Engineer: The target is a DUF2187 domain-containing protein: MKIGKIEIKEGDKIRFMIGIRIFIGTIKQITEYNDVIVEDLLGNIIAFKPRNAKFIQLLTEEEWNRILERYNQNKK

The starting antibody Fv, numbered sequentially along each chain, is: VH: EVQLLESGGRLVQPGGSLTLSCAASGFTFSSYAMSWLRQAPGKGLEWVSGIFTNSKYTYYAASVKGRFTISRDNSKNTLYLQMNSLTADDTAVYYCAKLRQPGSVVETLDYWGQGTLVTVSS VL: DIQMTQSPSTLSASVGDRVNITCRASQSISDDLAWYQQKPGKAPKFLMYKASTLHTGVPSRFSGSGSGTEFTLTISSLQPDDFATYYCQHYYPFPGTFGQGTKVEIK

The predicted pose of the binder on its target:
Amino acid sequence: MKIGKIEIKEGDKIRFMIGIRIFIGTIKQITEYNDVIVEDLLGNIIAFKPRNAKFIQLLTEEEWNRILERYNQNKK
Amino acid sequence: EVQLLESGGRLVQPGGSLTLSCAASGFTFSSYAMSWLRQAPGKGLEWVSGIFTNSKYTYYAASVKGRFTISRDNSKNTLYLQMNSLTADDTAVYYCAKLRQPGSVVETLDYWGQGTLVTVSS
Amino acid sequence: DIQMTQSPSTLSASVGDRVNITCRASQSISDDLAWYQQKPGKAPKFLMYKASTLHTGVPSRFSGSGSGTEFTLTISSLQPDDFATYYCQHYYPFPGTFGQGTKVEIK
Repeated sequence: MKIGKIEIKEGDKIRFMIGIRIFIGTIKQITEYNDVIVEDLLGNIIAFKPRNAKFIQLLTEEEWNRILERYNQNKK
Repeated sequence: EVQLLESGGRLVQPGGSLTLSCAASGFTFSSYAMSWLRQAPGKGLEWVSGIFTNSKYTYYAASVKGRFTISRDNSKNTLYLQMNSLTADDTAVYYCAKLRQPGSVVETLDYWGQGTLVTVSS
Repeated sequence: DIQMTQSPSTLSASVGDRVNITCRASQSISDDLAWYQQKPGKAPKFLMYKASTLHTGVPSRFSGSGSGTEFTLTISSLQPDDFATYYCQHYYPFPGTFGQGTKVEIK
């Protein structure tokens, strides 16, 4: 799926904003109706349509690993 | 006419297991994502689990993930919910519901079954 | 999470009254709001989506309005069949959450 100058697919790590909320997770599914289904670090499912997101950012491996490190430190 | 009919709700002890079924008719079952929702006595509605048009994609509320398994048999037009490690917090009427548009997940639930009661009590 | 808050919790009305039920979202949901009707001991019935688009077979006395954070369900002339509990739901982003409900009961 193309969104402006980026392309997203299953397995990609993304950060996105709906309304005033920011979400981060792994794309689990993209439907033929352009639903993007994302699983966050807590296992919650969040789905959205790209046209309604204020931004969508594809995360690099380094960015994702940094987020994982912060998450694991905050668990304890 | 679209019909959804849940079955399998009964009294179970804490820690027990139960499988719910939902028989579907009046629409092309295999074209639609399906959901389970529940309503505790005197409480509001809560989404529990969803499944896409095929069994590859399944979705769970955090409160049931790891304990509940949603499945479907498109050849039998039947939706299932396997519930394990039940607690009193799982006591509710369970509804199956159809998503309004074929092949969509971000959508409303246009047809609901009558519900089946699950009671978790010692 | 997006919280949906309905008001009033209970509304007493007579047949023929104009009834308004309010639903507030904790953040903007655009117009991605659905309304459901539920009678005691029965499943919810889908009434409308996109805040104002009626589902097939819903009587025209039902209407909806609003966008962003505040939404209203209106019954222009309450009928005996309309005494029920009404729920709003945002459905964007998925999964949607429901309001606590508004019970419309006979005065």

Analyst: Every structure and binding outcome here is a prediction, with no measurement behind it.

Engineer: What does H:V105T+H:T108A+L:S30D do, with H: and L: marking antibody chains and target residues unprefixed? Only H:V105 has steady contacts, touching I37 and hydrogen-bonding to D35 through its backbone.

Analyst: Computed binding goes down, so the start remains the incumbent. No reliable pose emerges to show which substitution is responsible.

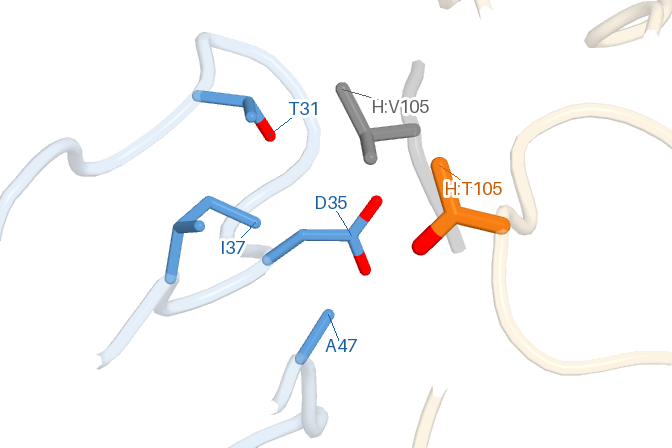
H:V105T near T31, D35, I37 and A47, with the old side chain gray, the new orange and target residues blue. In every panel, a dashed line is a polar contact in that particular model; the text goes by what most predictions agree on, which may be fewer bonds.

Engineer: And H:Y57M? The tyrosine lies against E10 and Q29, hydrogen-bonding to E10.

Analyst: This mutant is predicted to bind more weakly. Its placement is uncertain, but losing the hydroxyl bond may matter in this background.

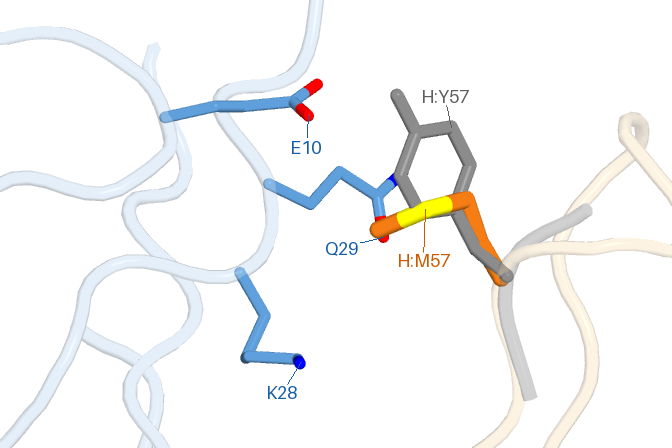
H:Y57M overlaid on the earlier pose, near E10, K28 and Q29.

Engineer: What about H:P102F+H:S104H+H:V106D? H:P102 grazes Y33, H:S104 touches Y33 and hydrogen-bonds to D35, and H:V106 contacts D35, A47, F48 and K49.

Analyst: It comes out behind in the prediction, without a dependable pose. Placing aspartate beside D35 could cause charge repulsion.

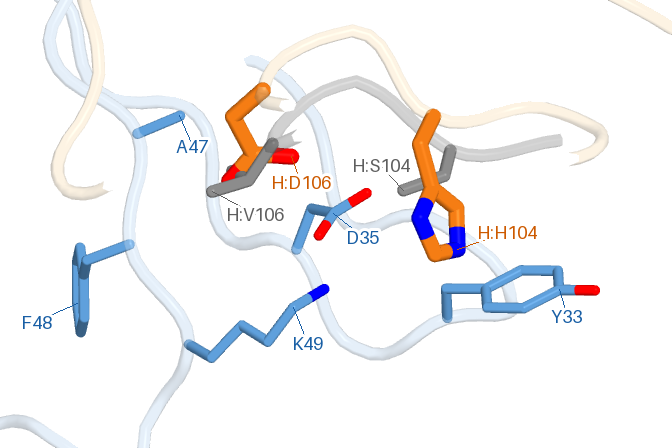
H:S104H+H:V106D overlaid on the earlier pose, near Y33, D35, A47, F48 and K49.

Engineer: How does L:D32Y+L:P93I fare? L:D32 hardly reaches N52, and L:P93 rests on I18.

Analyst: It is predicted to bind more tightly and becomes the incumbent. L:Y32 lies against K49 and N52, while L:I93 reaches I18, F23 and I46. Either may help by burying more surface.

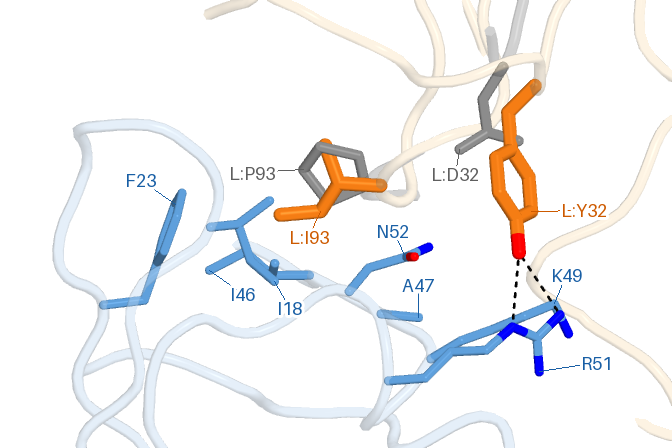
L:D32Y+L:P93I beside I18, F23, I46, K49 and N52.

Engineer: And H:F52L, replacing a ring that contacts Q29 and T31?

Analyst: Computed binding is about unchanged, so the incumbent stays. Leucine only brushes Q29 and I37, suggesting that the phenylalanine's packing contributes little.

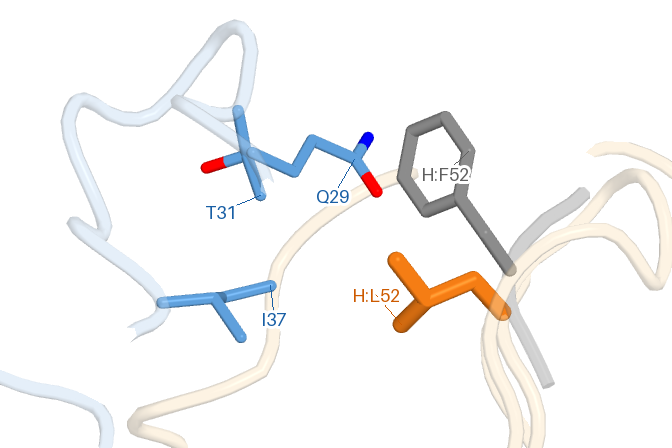
H:F52L beside Q29, T31 and I37.

Engineer: What about H:Y57D+L:F94L? H:Y57 bonds to E10 and touches Q29; L:F94 contacts I45 and A47, pairing backbones with A47.

Analyst: Computed binding goes down sharply, and no trustworthy pose emerges. Aspartate might repel E10, and leucine might fill the ring's space poorly.

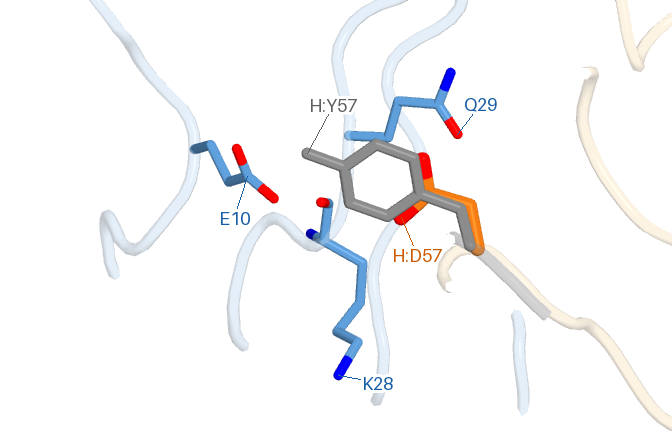
H:Y57D overlaid on the earlier pose, near E10, K28 and Q29.

Engineer: And H:F52V+H:Y57N+L:Y92N? These rings contact Q29 and T31, E10 and Q29, and I18 and N52, respectively.

Analyst: It scores below the incumbent. H:V52 skims Q29 and I37, H:N57 touches K28 and bonds to Q29, and L:N92's backbone bonds to N52. New polar contacts, including an H:K56 salt bridge to E10, apparently cannot replace the aromatic packing.

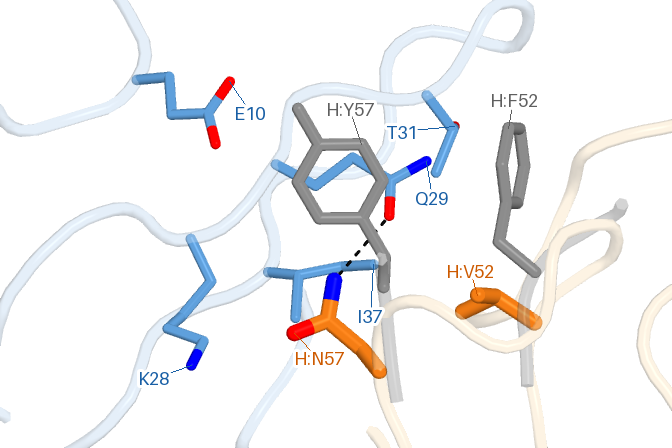
H:F52V+H:Y57N beside E10, K28, Q29, T31 and I37.

Engineer: What does H:V105R+H:V106N do? Both valines bond to D35 through their backbones, and together they cover I37 and A47 through K49.

Analyst: It comes out far behind in the prediction, with no reliable placement. This largely nonpolar patch probably accommodates charged or polar replacements poorly.

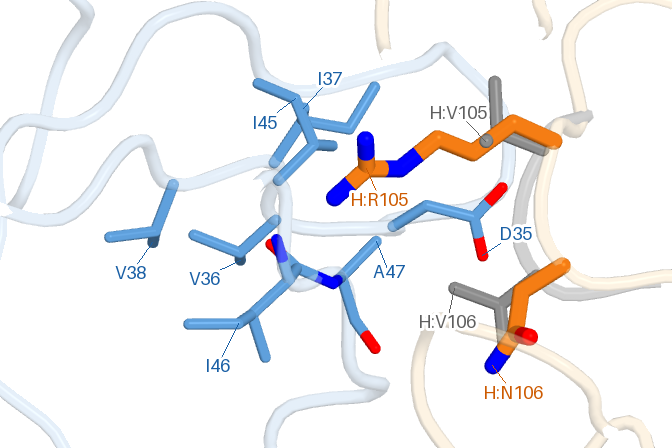
H:V105R+H:V106N overlaid on the earlier pose, near D35, I37, I45 and A47.

Engineer: And H:S31N+L:I93V? H:S31 has no steady contact; L:I93 touches I18, F23 and I46.

Analyst: It scores about level, and the incumbent stays. H:N31 remains unengaged, and L:V93 keeps only I18. A new bond from L:Y92's backbone to N52 may offset the lost packing.

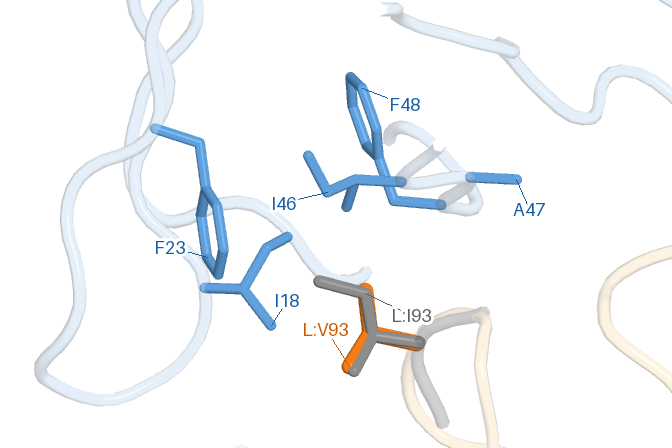
L:I93V beside I18, F23 and I46.

Engineer: How about H:F52Y+H:Y57M? H:F52 meets Q29 and T31, while H:Y57 meets Q29 and bonds to E10.

Analyst: Computed binding goes up, making this the incumbent. H:Y52 keeps those contacts, H:M57 lies along K28 and Q29, and H:G103's backbone bonds to T31. Methionine alone loses in the starting design, so its effect may depend on H:Y52 or the light-chain substitutions.

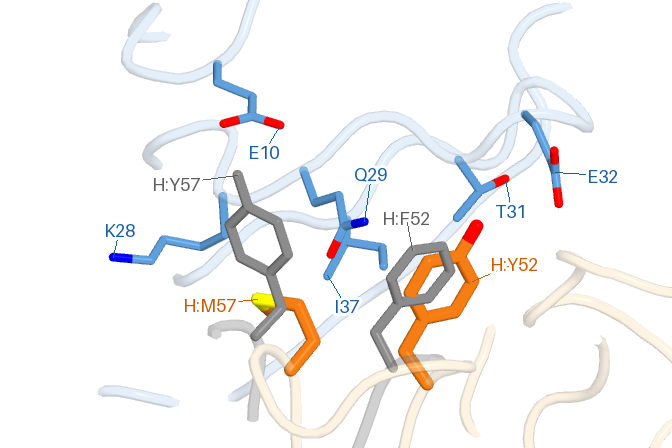
H:F52Y+H:Y57M beside E10, K28, Q29 and T31.

Engineer: And H:V105A+L:F94K? H:V105's backbone bonds to D35; L:F94 rests on A47 and pairs with its backbone.

Analyst: This mutant is predicted to bind much more weakly. Those contacts survive, and H:A105 even touches D35 and I37, so contacts don't explain it. Partly burying lysine's charge may be costly.

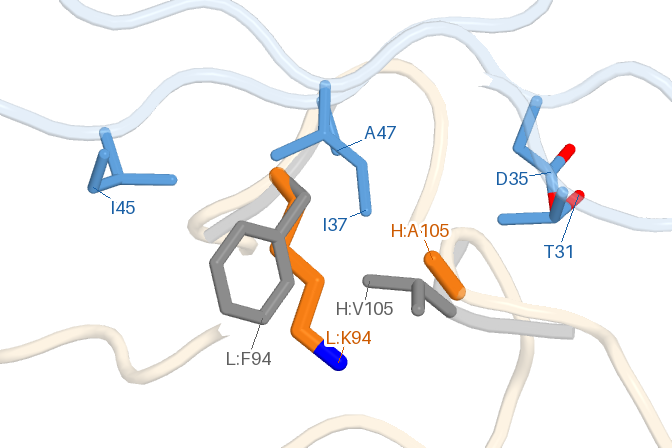
H:V105A+L:F94K beside D35, I37, I45 and A47.

Engineer: What about H:N54D+H:L99F+H:V105F? Only H:V105 steadily engages the target, through its backbone bond to D35.

Analyst: It comes out ahead in the prediction and becomes the incumbent. H:F105 keeps that bond and covers I45 and A47, while H:D54 and H:F99 remain unengaged. H:T58 now pairs backbones with I45, though H:Y59 leaves I37 and I45. The larger ring plausibly suits this hydrophobic surface, but its contribution isn't isolated.

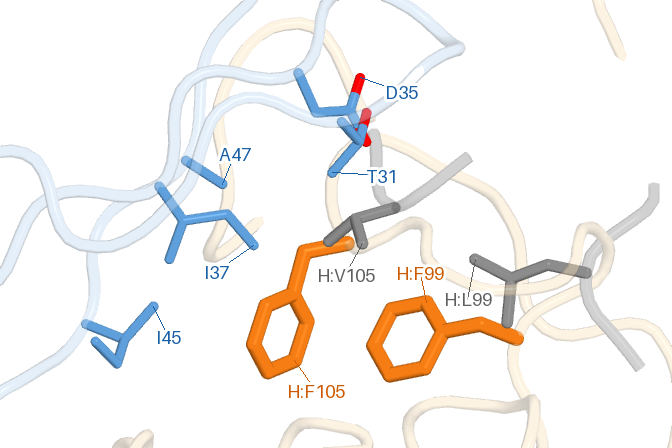
H:L99F+H:V105F with D35, I37, I45 and A47.

Engineer: And H:S31N+H:M57F+H:S104T? H:S31 lacks steady contacts, H:M57 touches K28 and I45, and H:S104 bonds to D35.

Analyst: It scores far below the incumbent. H:N31 stays free and H:T104 keeps the bond, but H:F57 meets K28, Q29 and I37. Backbone bonds from H:T58 to I45 and H:Y60 to N44 disappear, perhaps because the rigid ring displaces that segment.

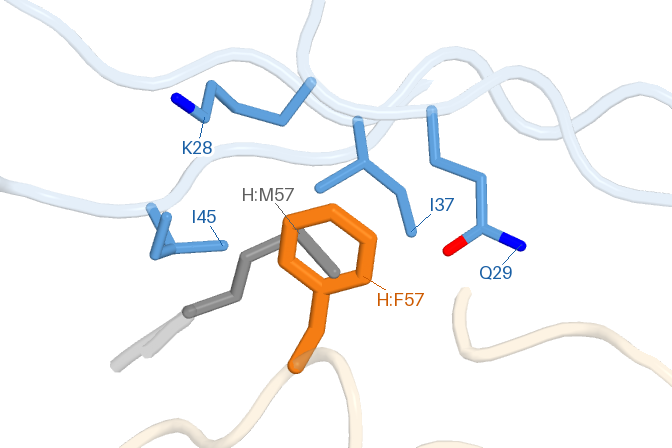
H:M57F beside K28, Q29, I37 and I45.

Engineer: What does L:Q27Y do? The glutamine only grazes I18, G19 and I20.

Analyst: The mutant is predicted to bind more tightly and takes over as incumbent. Tyrosine settles against G19, where the absence of a side chain probably lets a flat ring approach the loop.

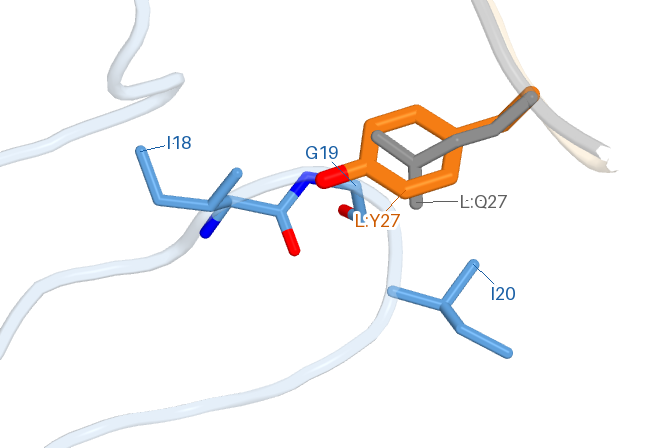
L:Q27Y beside I18, G19 and I20.

Engineer: And H:M57Y+L:F94S? H:M57 contacts K28 and I45; L:F94 touches and bonds to A47.

Analyst: Computed binding goes down steeply. L:S94 retains the A47 contacts, and H:Y57 adds Q29, I37 and a bond to K28's backbone. However, the H:T58 and H:Y60 bonds vanish again. Both that shift and the missing light-chain ring could contribute.

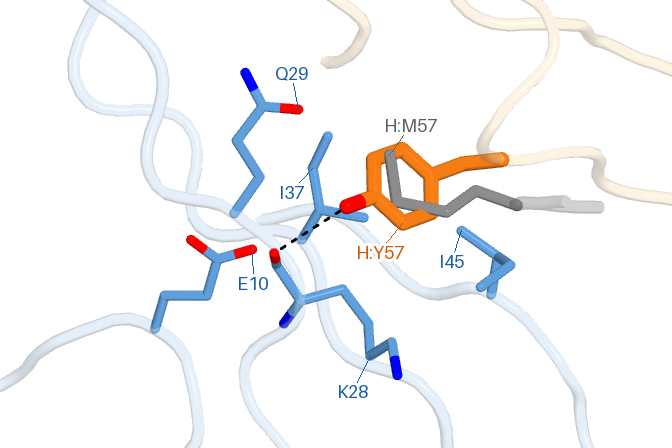
H:M57Y beside K28, Q29, I37 and I45.

Engineer: What about L:F94L alone, at that same A47 contact?

Analyst: It is predicted to bind far more weakly. Leucine preserves the A47 packing and backbone bond, yet H:M57 and H:T58 lose their hold on I45. The phenylalanine seems to support the wider interface.

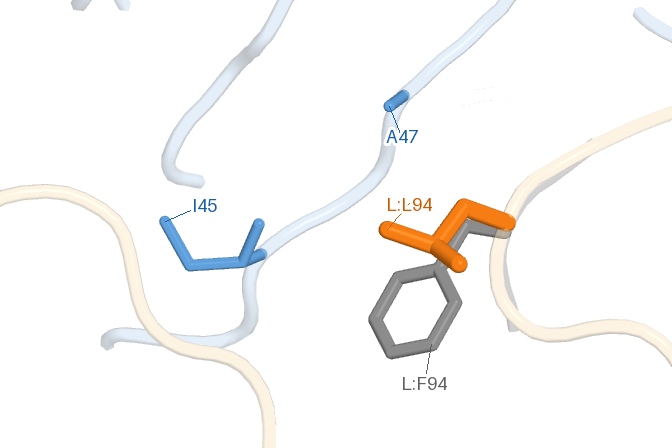
L:F94L beside I45 and A47.

Engineer: And H:T58L+L:Y92N+L:I93T? H:T58 pairs with I45's backbone, L:Y92 contacts I18 and N52, and L:I93 covers I18, F23, I46 and F48.

Analyst: It comes out far behind in the prediction. H:L58 loses the pairing, L:N92 keeps only N52, and L:T93 loses F23 and F48. Reduced hydrophobic coverage and the broken pairing are both plausible causes.

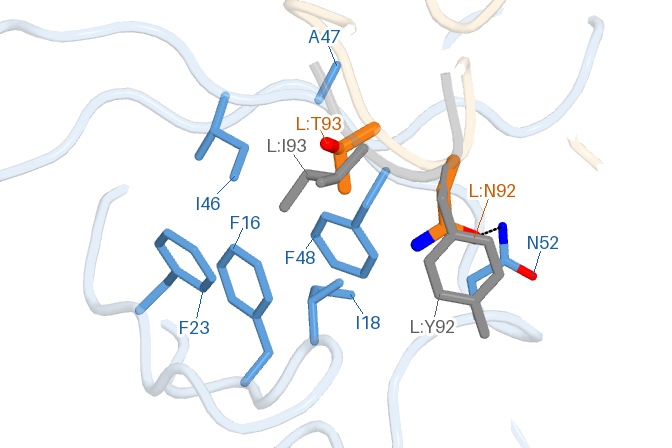
L:Y92N+L:I93T beside I18, F23, I46, F48 and N52.

Engineer: How does H:Y52H+L:Y27H fare? The tyrosines rest on I37 and G19, respectively.

Analyst: It scores below the incumbent. H:H52 instead bonds to Q29, and L:H27 shifts to I20. The smaller, more polar rings may cover these surfaces less well.

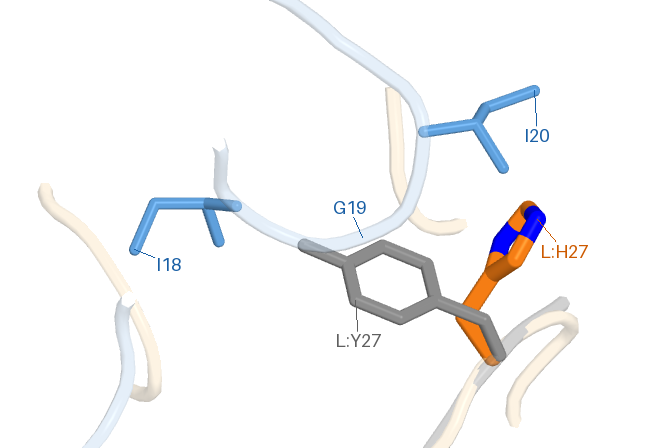
L:Y27H beside I18, G19 and I20.

Engineer: Which design is best overall?

Analyst: The one carrying H:F52Y+H:N54D+H:Y57M+H:L99F+H:V105F+L:Q27Y+L:D32Y+L:P93I. Its interface is confidently modelled, and it is predicted to bind far more tightly than the start: VH: EVQLLESGGRLVQPGGSLTLSCAASGFTFSSYAMSWLRQAPGKGLEWVSGIYTDSKMTYYAASVKGRFTISRDNSKNTLYLQMNSLTADDTAVYYCAKFRQPGSFVETLDYWGQGTLVTVSS VL: DIQMTQSPSTLSASVGDRVNITCRASYSISDYLAWYQQKPGKAPKFLMYKASTLHTGVPSRFSGSGSGTEFTLTISSLQPDDFATYYCQHYYIFPGTFGQGTKVEIK

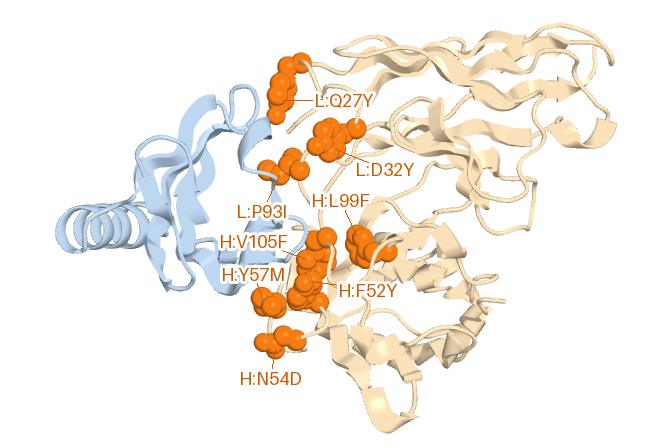
The final complex, with the target pale blue, the binder pale orange and substituted side chains as orange spheres.

Engineer: What does this target want from a binder?

Analyst: The predictions favor hydrophobic coverage of its strands, with backbone pairing from H:T58 to I45 and L:F94 to A47. Single substitutions give the clearest support for phenylalanine at L:94 and tyrosine at L:27, against G19.

Combined substitutions support phenylalanine at H:105 over I45 and A47, valine at H:106, and a branched nonpolar residue at L:93 beside I18. They also favor tyrosines at L:32 and L:92 around N52, and flexible methionine at H:57 alongside H:Y52.

They argue against shrinking L:F94, putting polar or charged side chains at H:105 and H:106, or restoring a ring at H:57 once the neighboring backbone pairs with I45.